# Fitting a nanobody to a charged helix and an exposed strand

The DUF503 domain-containing protein of Dolosicoccus paucivorans poses a mixed chemical problem. Its site combines a helix rich in acidic residues, a strand with backbone groups available for hydrogen bonding, and nonpolar side chains between them. A binder has to cover the nonpolar surface while compensating polar groups for the water they lose.

Target sequence: MSYVIVTAYEVELYFFESHHLKDKRRVLKSLIQRGRQRFGLSISEVDHLDHWQTGTIGLAIVSNSDSHNERIIDRFLKAIEEWYPVEITKLSRY

Starting nanobody: QVQLVESGGSLVQPGGSLRLSCAASGRTFKYFGMGWFRQAPGKEREFVAAIIMGLEFANYADSAKGRFTLSRDNTKNTVYLQMNSLKPDDTAVYYCAAVGPGKIGRRPDDWDYWGQGTQVTVSS

Folding the sequences together gives this model.
Amino acid sequence: MSYVIVTAYEVELYFFESHHLKDKRRVLKSLIQRGRQRFGLSISEVDHLDHWQTGTIGLAIVSNSDSHNERIIDRFLKAIEEWYPVEITKLSRY
Amino acid sequence: QVQLVESGGSLVQPGGSLRLSCAASGRTFKYFGMGWFRQAPGKEREFVAAIIMGLEFANYADSAKGRFTLSRDNTKNTVYLQMNSLKPDDTAVYYCAAVGPGKIGRRPDDWDYWGQGTQVTVSS
Repeated sequence: MSYVIVTAYEVELYFFESHHLKDKRRVLKSLIQRGRQRFGLSISEVDHLDHWQTGTIGLAIVSNSDSHNERIIDRFLKAIEEWYPVEITKLSRY
Repeated sequence: QVQLVESGGSLVQPGGSLRLSCAASGRTFKYFGMGWFRQAPGKEREFVAAIIMGLEFANYADSAKGRFTLSRDNTKNTVYLQMNSLKPDDTAVYYCAAVGPGKIGRRPDDWDYWGQGTQVTVSS
């Protein structure tokens, strides 16, 4: 029996302190790096790459437990709004 | 297909608290979105808070952060909105909303199902 559970999300973000594309990219680079290092996520920007105030990230995690994956994603979603000047405007589970 | 029933709206003094509930019935979806919007007279329906059933993360509008708490009971397909420190500006009809599995958003167009609303009035 296989225990490989992959959980993936798409997260749309609004960067309310951004005034230029480089402002968004600086925040997003840090957010992505921390998502990888602190939370073990596979994560990258997947849409709105040239938008100065909007960004969309895709993320995924694998384990043997759906509830474990969702707990990690819960912690990440709470953390990014606490640590960064961003607002989650859409959240989609794959 | 999905029916939403809100309850708990009432008249309350400024500084008071209310707890709204919304039960979903009919076809249920693992990880469907549920949330709350509100509409004051003459204004557009505005986002208050939402959650994907199955997560603990709740997404709040700025006007709700720190005062309102969204919680859920997955066994009853029910969400609750605890509203504290109520202000006259919170006066509105509060609508429960739901959307098919896997998504939530802040615009009314992001949501497929709506309740009939429950009136909250904050007045001295």

All structures and binding effects described here are computed, not measured. Numbering is sequential along each chain and follows no antibody scheme. Replacements are always in the binder, and each candidate is compared with the baseline, the best design so far.

## 1. Y31->I

With Y31->I in CDR1, predicted binding is far weaker. The tyrosine hydrogen-bonds to target D66 and lies against E70 and R93, whereas the candidate has no reliable placement. Isoleucine probably lacks the reach and polarity this charged patch needs. Y31 stays.

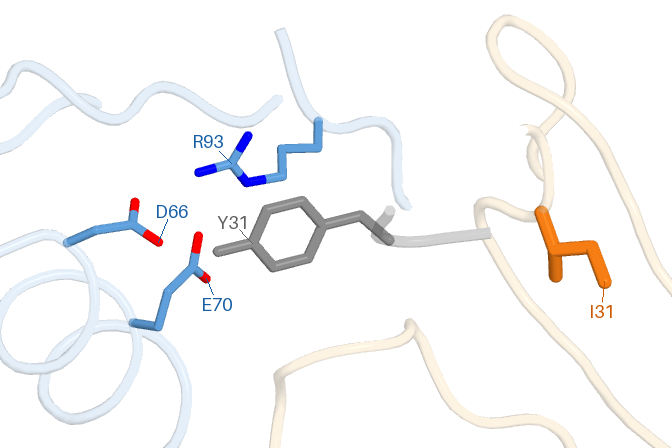
Y31->I is overlaid on the earlier pose near target D66, E70 and R93, with the old side chain gray, the new one orange and target residues blue. Throughout, dashed lines are the polar contacts of just the one model drawn; only those that persist from model to model count as bonds in the text.

## 2. F57->Y and K103->T

Combining F57->Y in CDR2 with K103->T in CDR3 gives a predicted gain. Y57 keeps the backbone hydrogen bond to target D74 and the packing against L77, K78, E81, I88 and L91, and adds a hydrogen bond to E81. Where K103 simply rests on target S92, T103 also hydrogen-bonds to it and touches K90. Either replacement may help, and both enter the baseline.

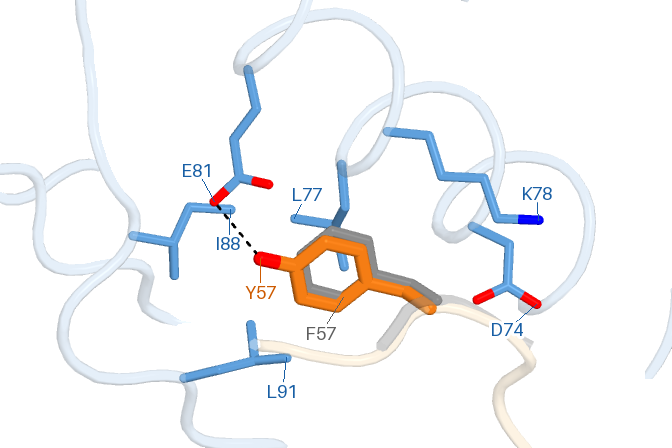
F57->Y is shown among target D74, L77, K78, E81, I88 and L91.

## 3. L55->F

The modelled interface improves with L55->F in CDR2. Leucine touches target Y9, E70 and D74, while phenylalanine trades Y9 for I73 and L77. The broader ring seems to cover the helix better, even though binder K30 and Y31 lose their bonds to target D66. F55 is carried forward.

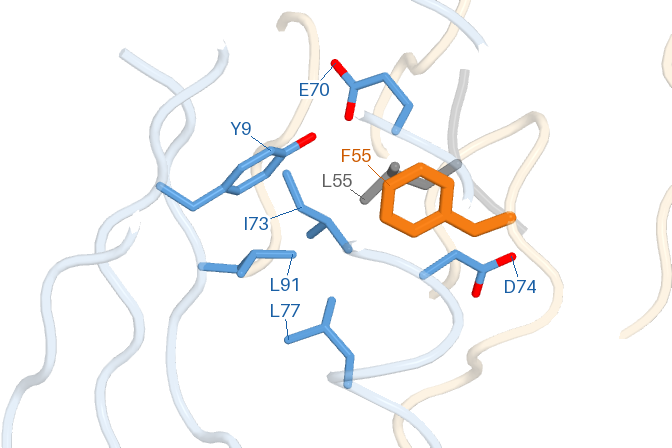
L55->F appears beside target Y9, E70, I73, D74, L77 and L91.

## 4. G102->T and I104->F

The candidate carrying G102->T and I104->F in CDR3 is expected to be a stronger binder. Position 102 gives up a backbone hydrogen bond with target R93, but threonine fits against Y9, E70 and R93 and hydrogen-bonds to E70. F104 preserves the packing and backbone pairing with target L91 and also reaches I88. Both plausibly fill spare space, though their contributions cannot be separated. The pair joins the baseline.

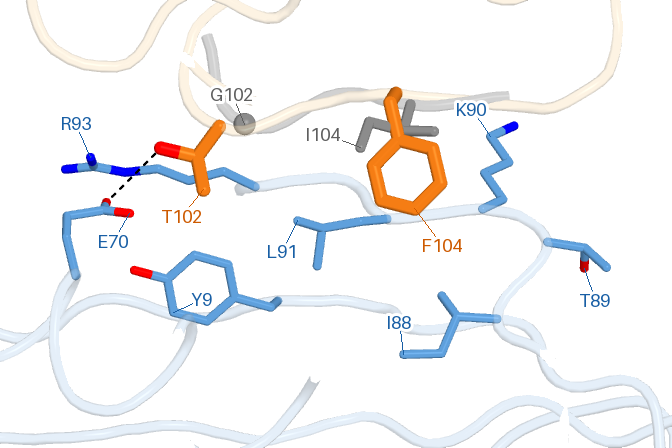
G102->T and I104->F are drawn with target Y9, E70, I88, L91 and R93.

## 5. Y57->R and T102->S

Y57->R with T102->S brings a large predicted loss, and the baseline stands. No dependable complex emerges, so new contacts cannot be read. Arginine may be a poor substitute for a ring against target L77 and I88, and serine lacks a methyl group that may support packing near target Y9.

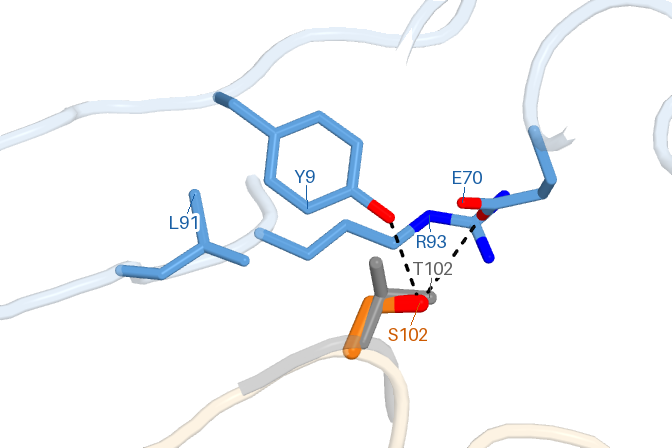
T102->S is shown near target Y9, E70, L91 and R93.

## 6. Y31->D and F104->I

After Y31->D and F104->I, the modelled interface deteriorates sharply. The ring resting on target S67 and E70 becomes a carboxylate near E70, which likely repels it. I104 still pairs with target L91 but misses I88, and binder T102 loses its hold on target E70. Neither replacement is kept.

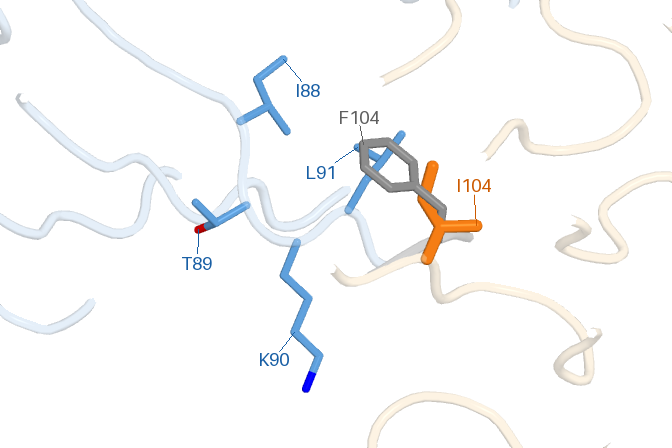
F104->I lies alongside target I88, T89, K90 and L91.

## 7. Y31->I and F104->I

Pairing Y31->I with F104->I makes predicted binding much weaker. I31 finds no lasting contact, and I104 retains the backbone bond to target L91 without packing on it or on I88. No charge is introduced here, which suggests that losing the aromatic contacts is costly in itself. The baseline is unchanged.

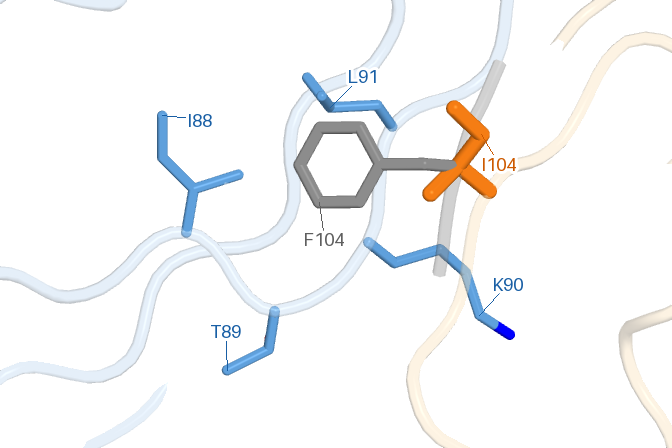
F104->I is viewed against target I88 through L91.

## 8. P101->S and T102->R

The CDR3 replacements P101->S and T102->R yield a predicted loss and are dropped. P101 only grazes target R93, and serine makes no stable contact. R102 forms salt bridges with target D66 and E70 and a backbone bond with R93, but also brings its positive charge close to that arginine. Repulsion, or a looser loop without proline, may outweigh the new bonds.

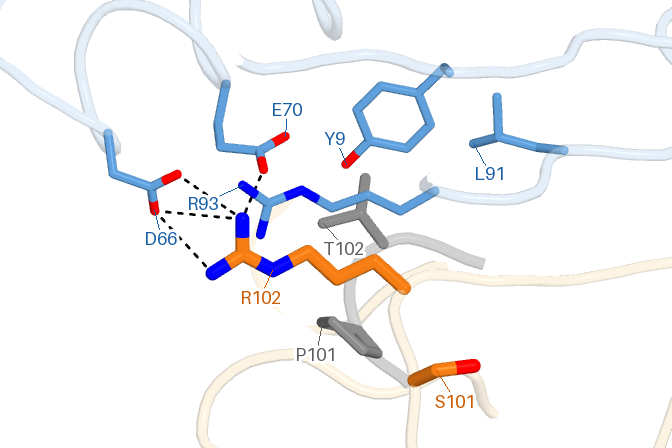
T102->R and P101->S appear with target Y9, D66, E70, L91 and R93.

## 9. Y57->H and N59->K

With Y57->H and N59->K in CDR2, the candidate is expected to be a far weaker binder. Histidine gains a hydrogen bond to target D74 but leaves L77, E81 and I88. K59 touches target E81 in place of asparagine's hydrogen bond to the I88 backbone. The loop appears to lose its bridge between helix and strand, and the baseline keeps Y57 and N59.

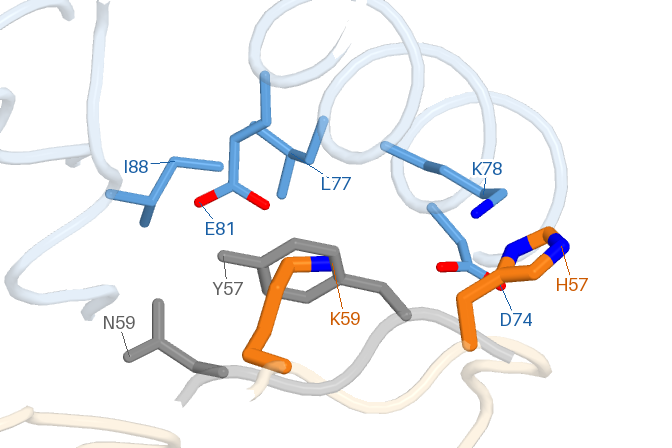
Y57->H and N59->K are shown with target D74, L77, K78, E81 and I88.

## 10. Y31->I and F55->L

Y31->I together with F55->L produces a large predicted loss. I31 does not maintain tyrosine's contacts with target S67 and E70, while L55 touches target E70 and D74 but no longer I73. Thinner coverage of the helix is a likely cause. Both rings remain in the baseline.

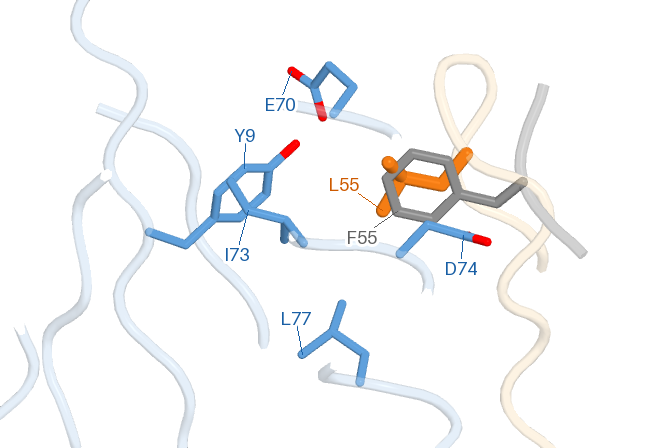
F55->L is drawn beside target Y9, E70, I73, D74 and L77.

## 11. F55->L and R106->K

When F55->L accompanies R106->K in CDR3, predicted binding is far weaker. Leucine again misses target I73, although it reaches Y9. K106 preserves the salt bridge to target E87 and the backbone bond with T89, but loses arginine's packing against T89. Shape may therefore matter even where charge is conserved, though these modest shifts do not fully explain so large an effect. The candidate is set aside.

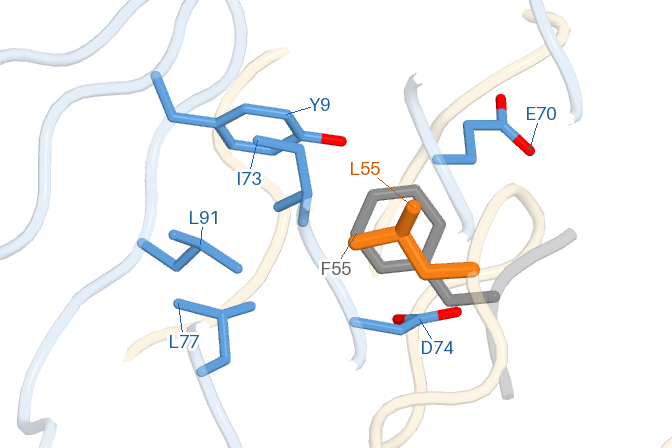
F55->L is shown with the old binder overlaid on the new pose, near target Y9, E70, I73, D74, L77 and L91.

## 12. Y57->L and G105->N

Under Y57->L and G105->N, the modelled interface deteriorates severely, with no trustworthy binding geometry. Leucine cannot supply tyrosine's hydrogen bond to target E81. G105 in CDR3 just brushes target T89 and K90, so a side chain there might crowd the strand or strain the loop. The baseline holds.

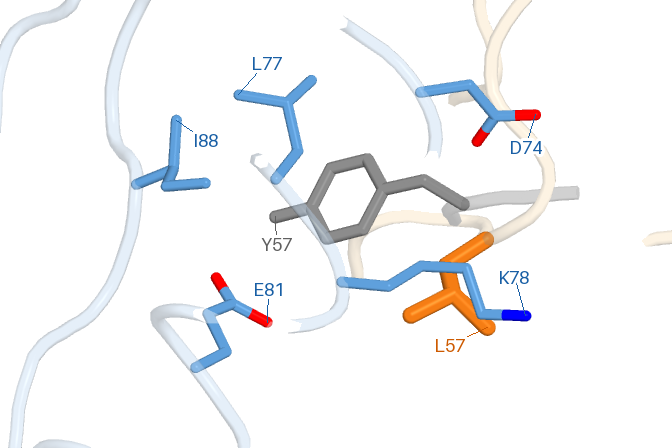
Y57->L is superimposed on the earlier pose beside target D74, L77, K78, E81 and I88.

## 13. Y57->P

On its own, Y57->P causes a large predicted loss, and the binder can no longer be placed with confidence. Proline removes the aromatic ring spanning target L77 and I88 and the hydroxyl that meets E81. It also lacks a backbone NH, which probably disrupts the bond to target D74. Y57 is retained.

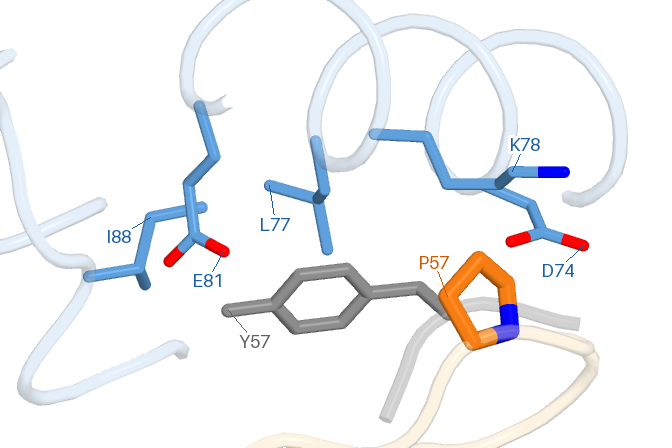
Y57->P is laid over the earlier pose with target D74, L77, K78, E81 and I88.

## 14. D110->N

D110->N in CDR3 leaves predicted binding essentially unchanged. Aspartate lies against target K90 and forms a salt bridge, whereas asparagine makes only glancing contact. That ion pair apparently adds little, perhaps because water competes for both charges. The baseline keeps D110.

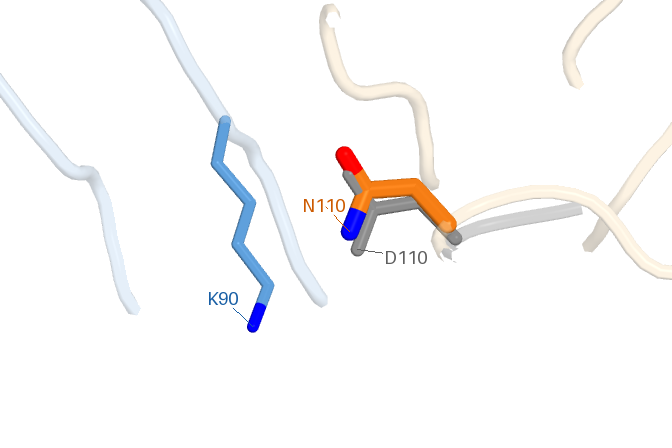
D110->N is shown next to target K90.

## 15. N59->S and F104->Y

Introducing N59->S and F104->Y gives what is expected to be a much weaker binder. The shorter serine loses the hydrogen bond to the backbone of target I88. Y104 makes its own bond to that backbone and keeps phenylalanine's contacts. The exchange may be unequal, or a hydroxyl may be costly to bury here, but the contacts do not settle which. Neither replacement is adopted.

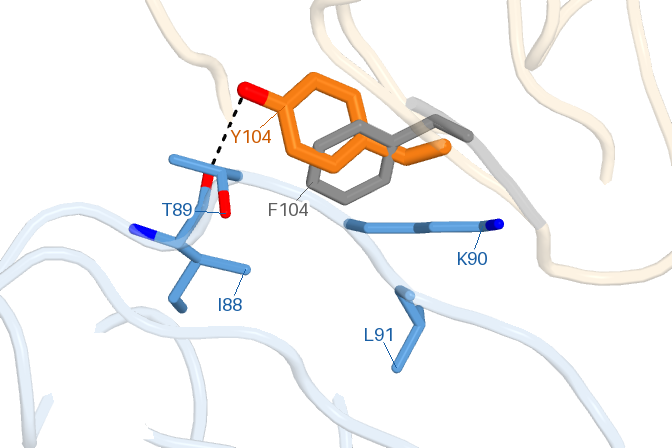
F104->Y appears alongside target I88, T89, K90 and L91.

## 16. F55->K and Y57->S

For F55->K with Y57->S, predicted binding is far weaker, and no convincing complex forms. The baseline's rings cover target I73, L77 and I88. A charged lysine and a small serine presumably cannot replace that packing, despite the acidic residues nearby. The baseline stays.

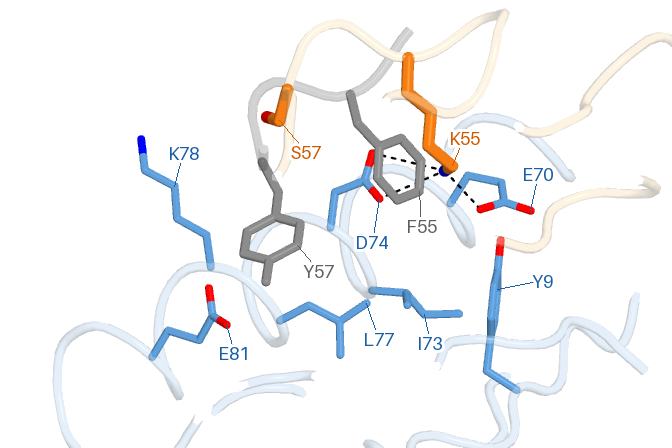
F55->K and Y57->S are drawn with target Y9, E70, I73, D74, L77, K78 and E81.

## What this target asks of a binder

The best design is candidate 4, which carries L55->F, F57->Y, G102->T, K103->T and I104->F. Its interface is modelled with confidence, and its predicted binding is far stronger than that of the starting nanobody.

Final sequence: QVQLVESGGSLVQPGGSLRLSCAASGRTFKYFGMGWFRQAPGKEREFVAAIIMGFEYANYADSAKGRFTLSRDNTKNTVYLQMNSLKPDDTAVYYCAAVGPTTFGRRPDDWDYWGQGTQVTVSS

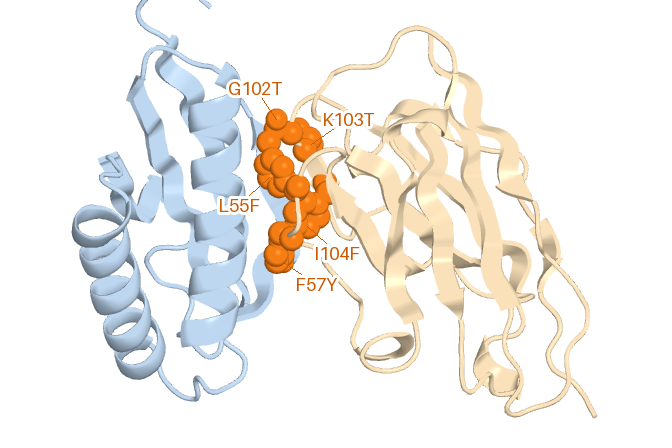
The final complex shows the target in pale blue and the binder in pale orange, with side chains that differ from the start as orange spheres.

Despite the helix's charge, the predictions favor aromatic binder residues along it: Y31 against target S67 and E70, F55 over target I73, and Y57 across target L77 and I88 with a hydrogen bond to E81. Each of these positions has support from a single replacement.

Toward the strand, the evidence comes from paired replacements and is less certain. It favors compact, polar threonines at binder positions 102 and 103, a nonpolar ring at 104, asparagine at 59 to reach the backbone of target I88, and arginine at 106 against target E87 and T89. The binder's charge at 110 appears dispensable.

The predictions argue against aliphatic, small or charged substitutes for the rings, proline at binder position 57, and like charges near target E70 or R93. An added salt bridge or hydrogen bond does not ensure a predicted gain, and the favored designs combine such bonds with close packing.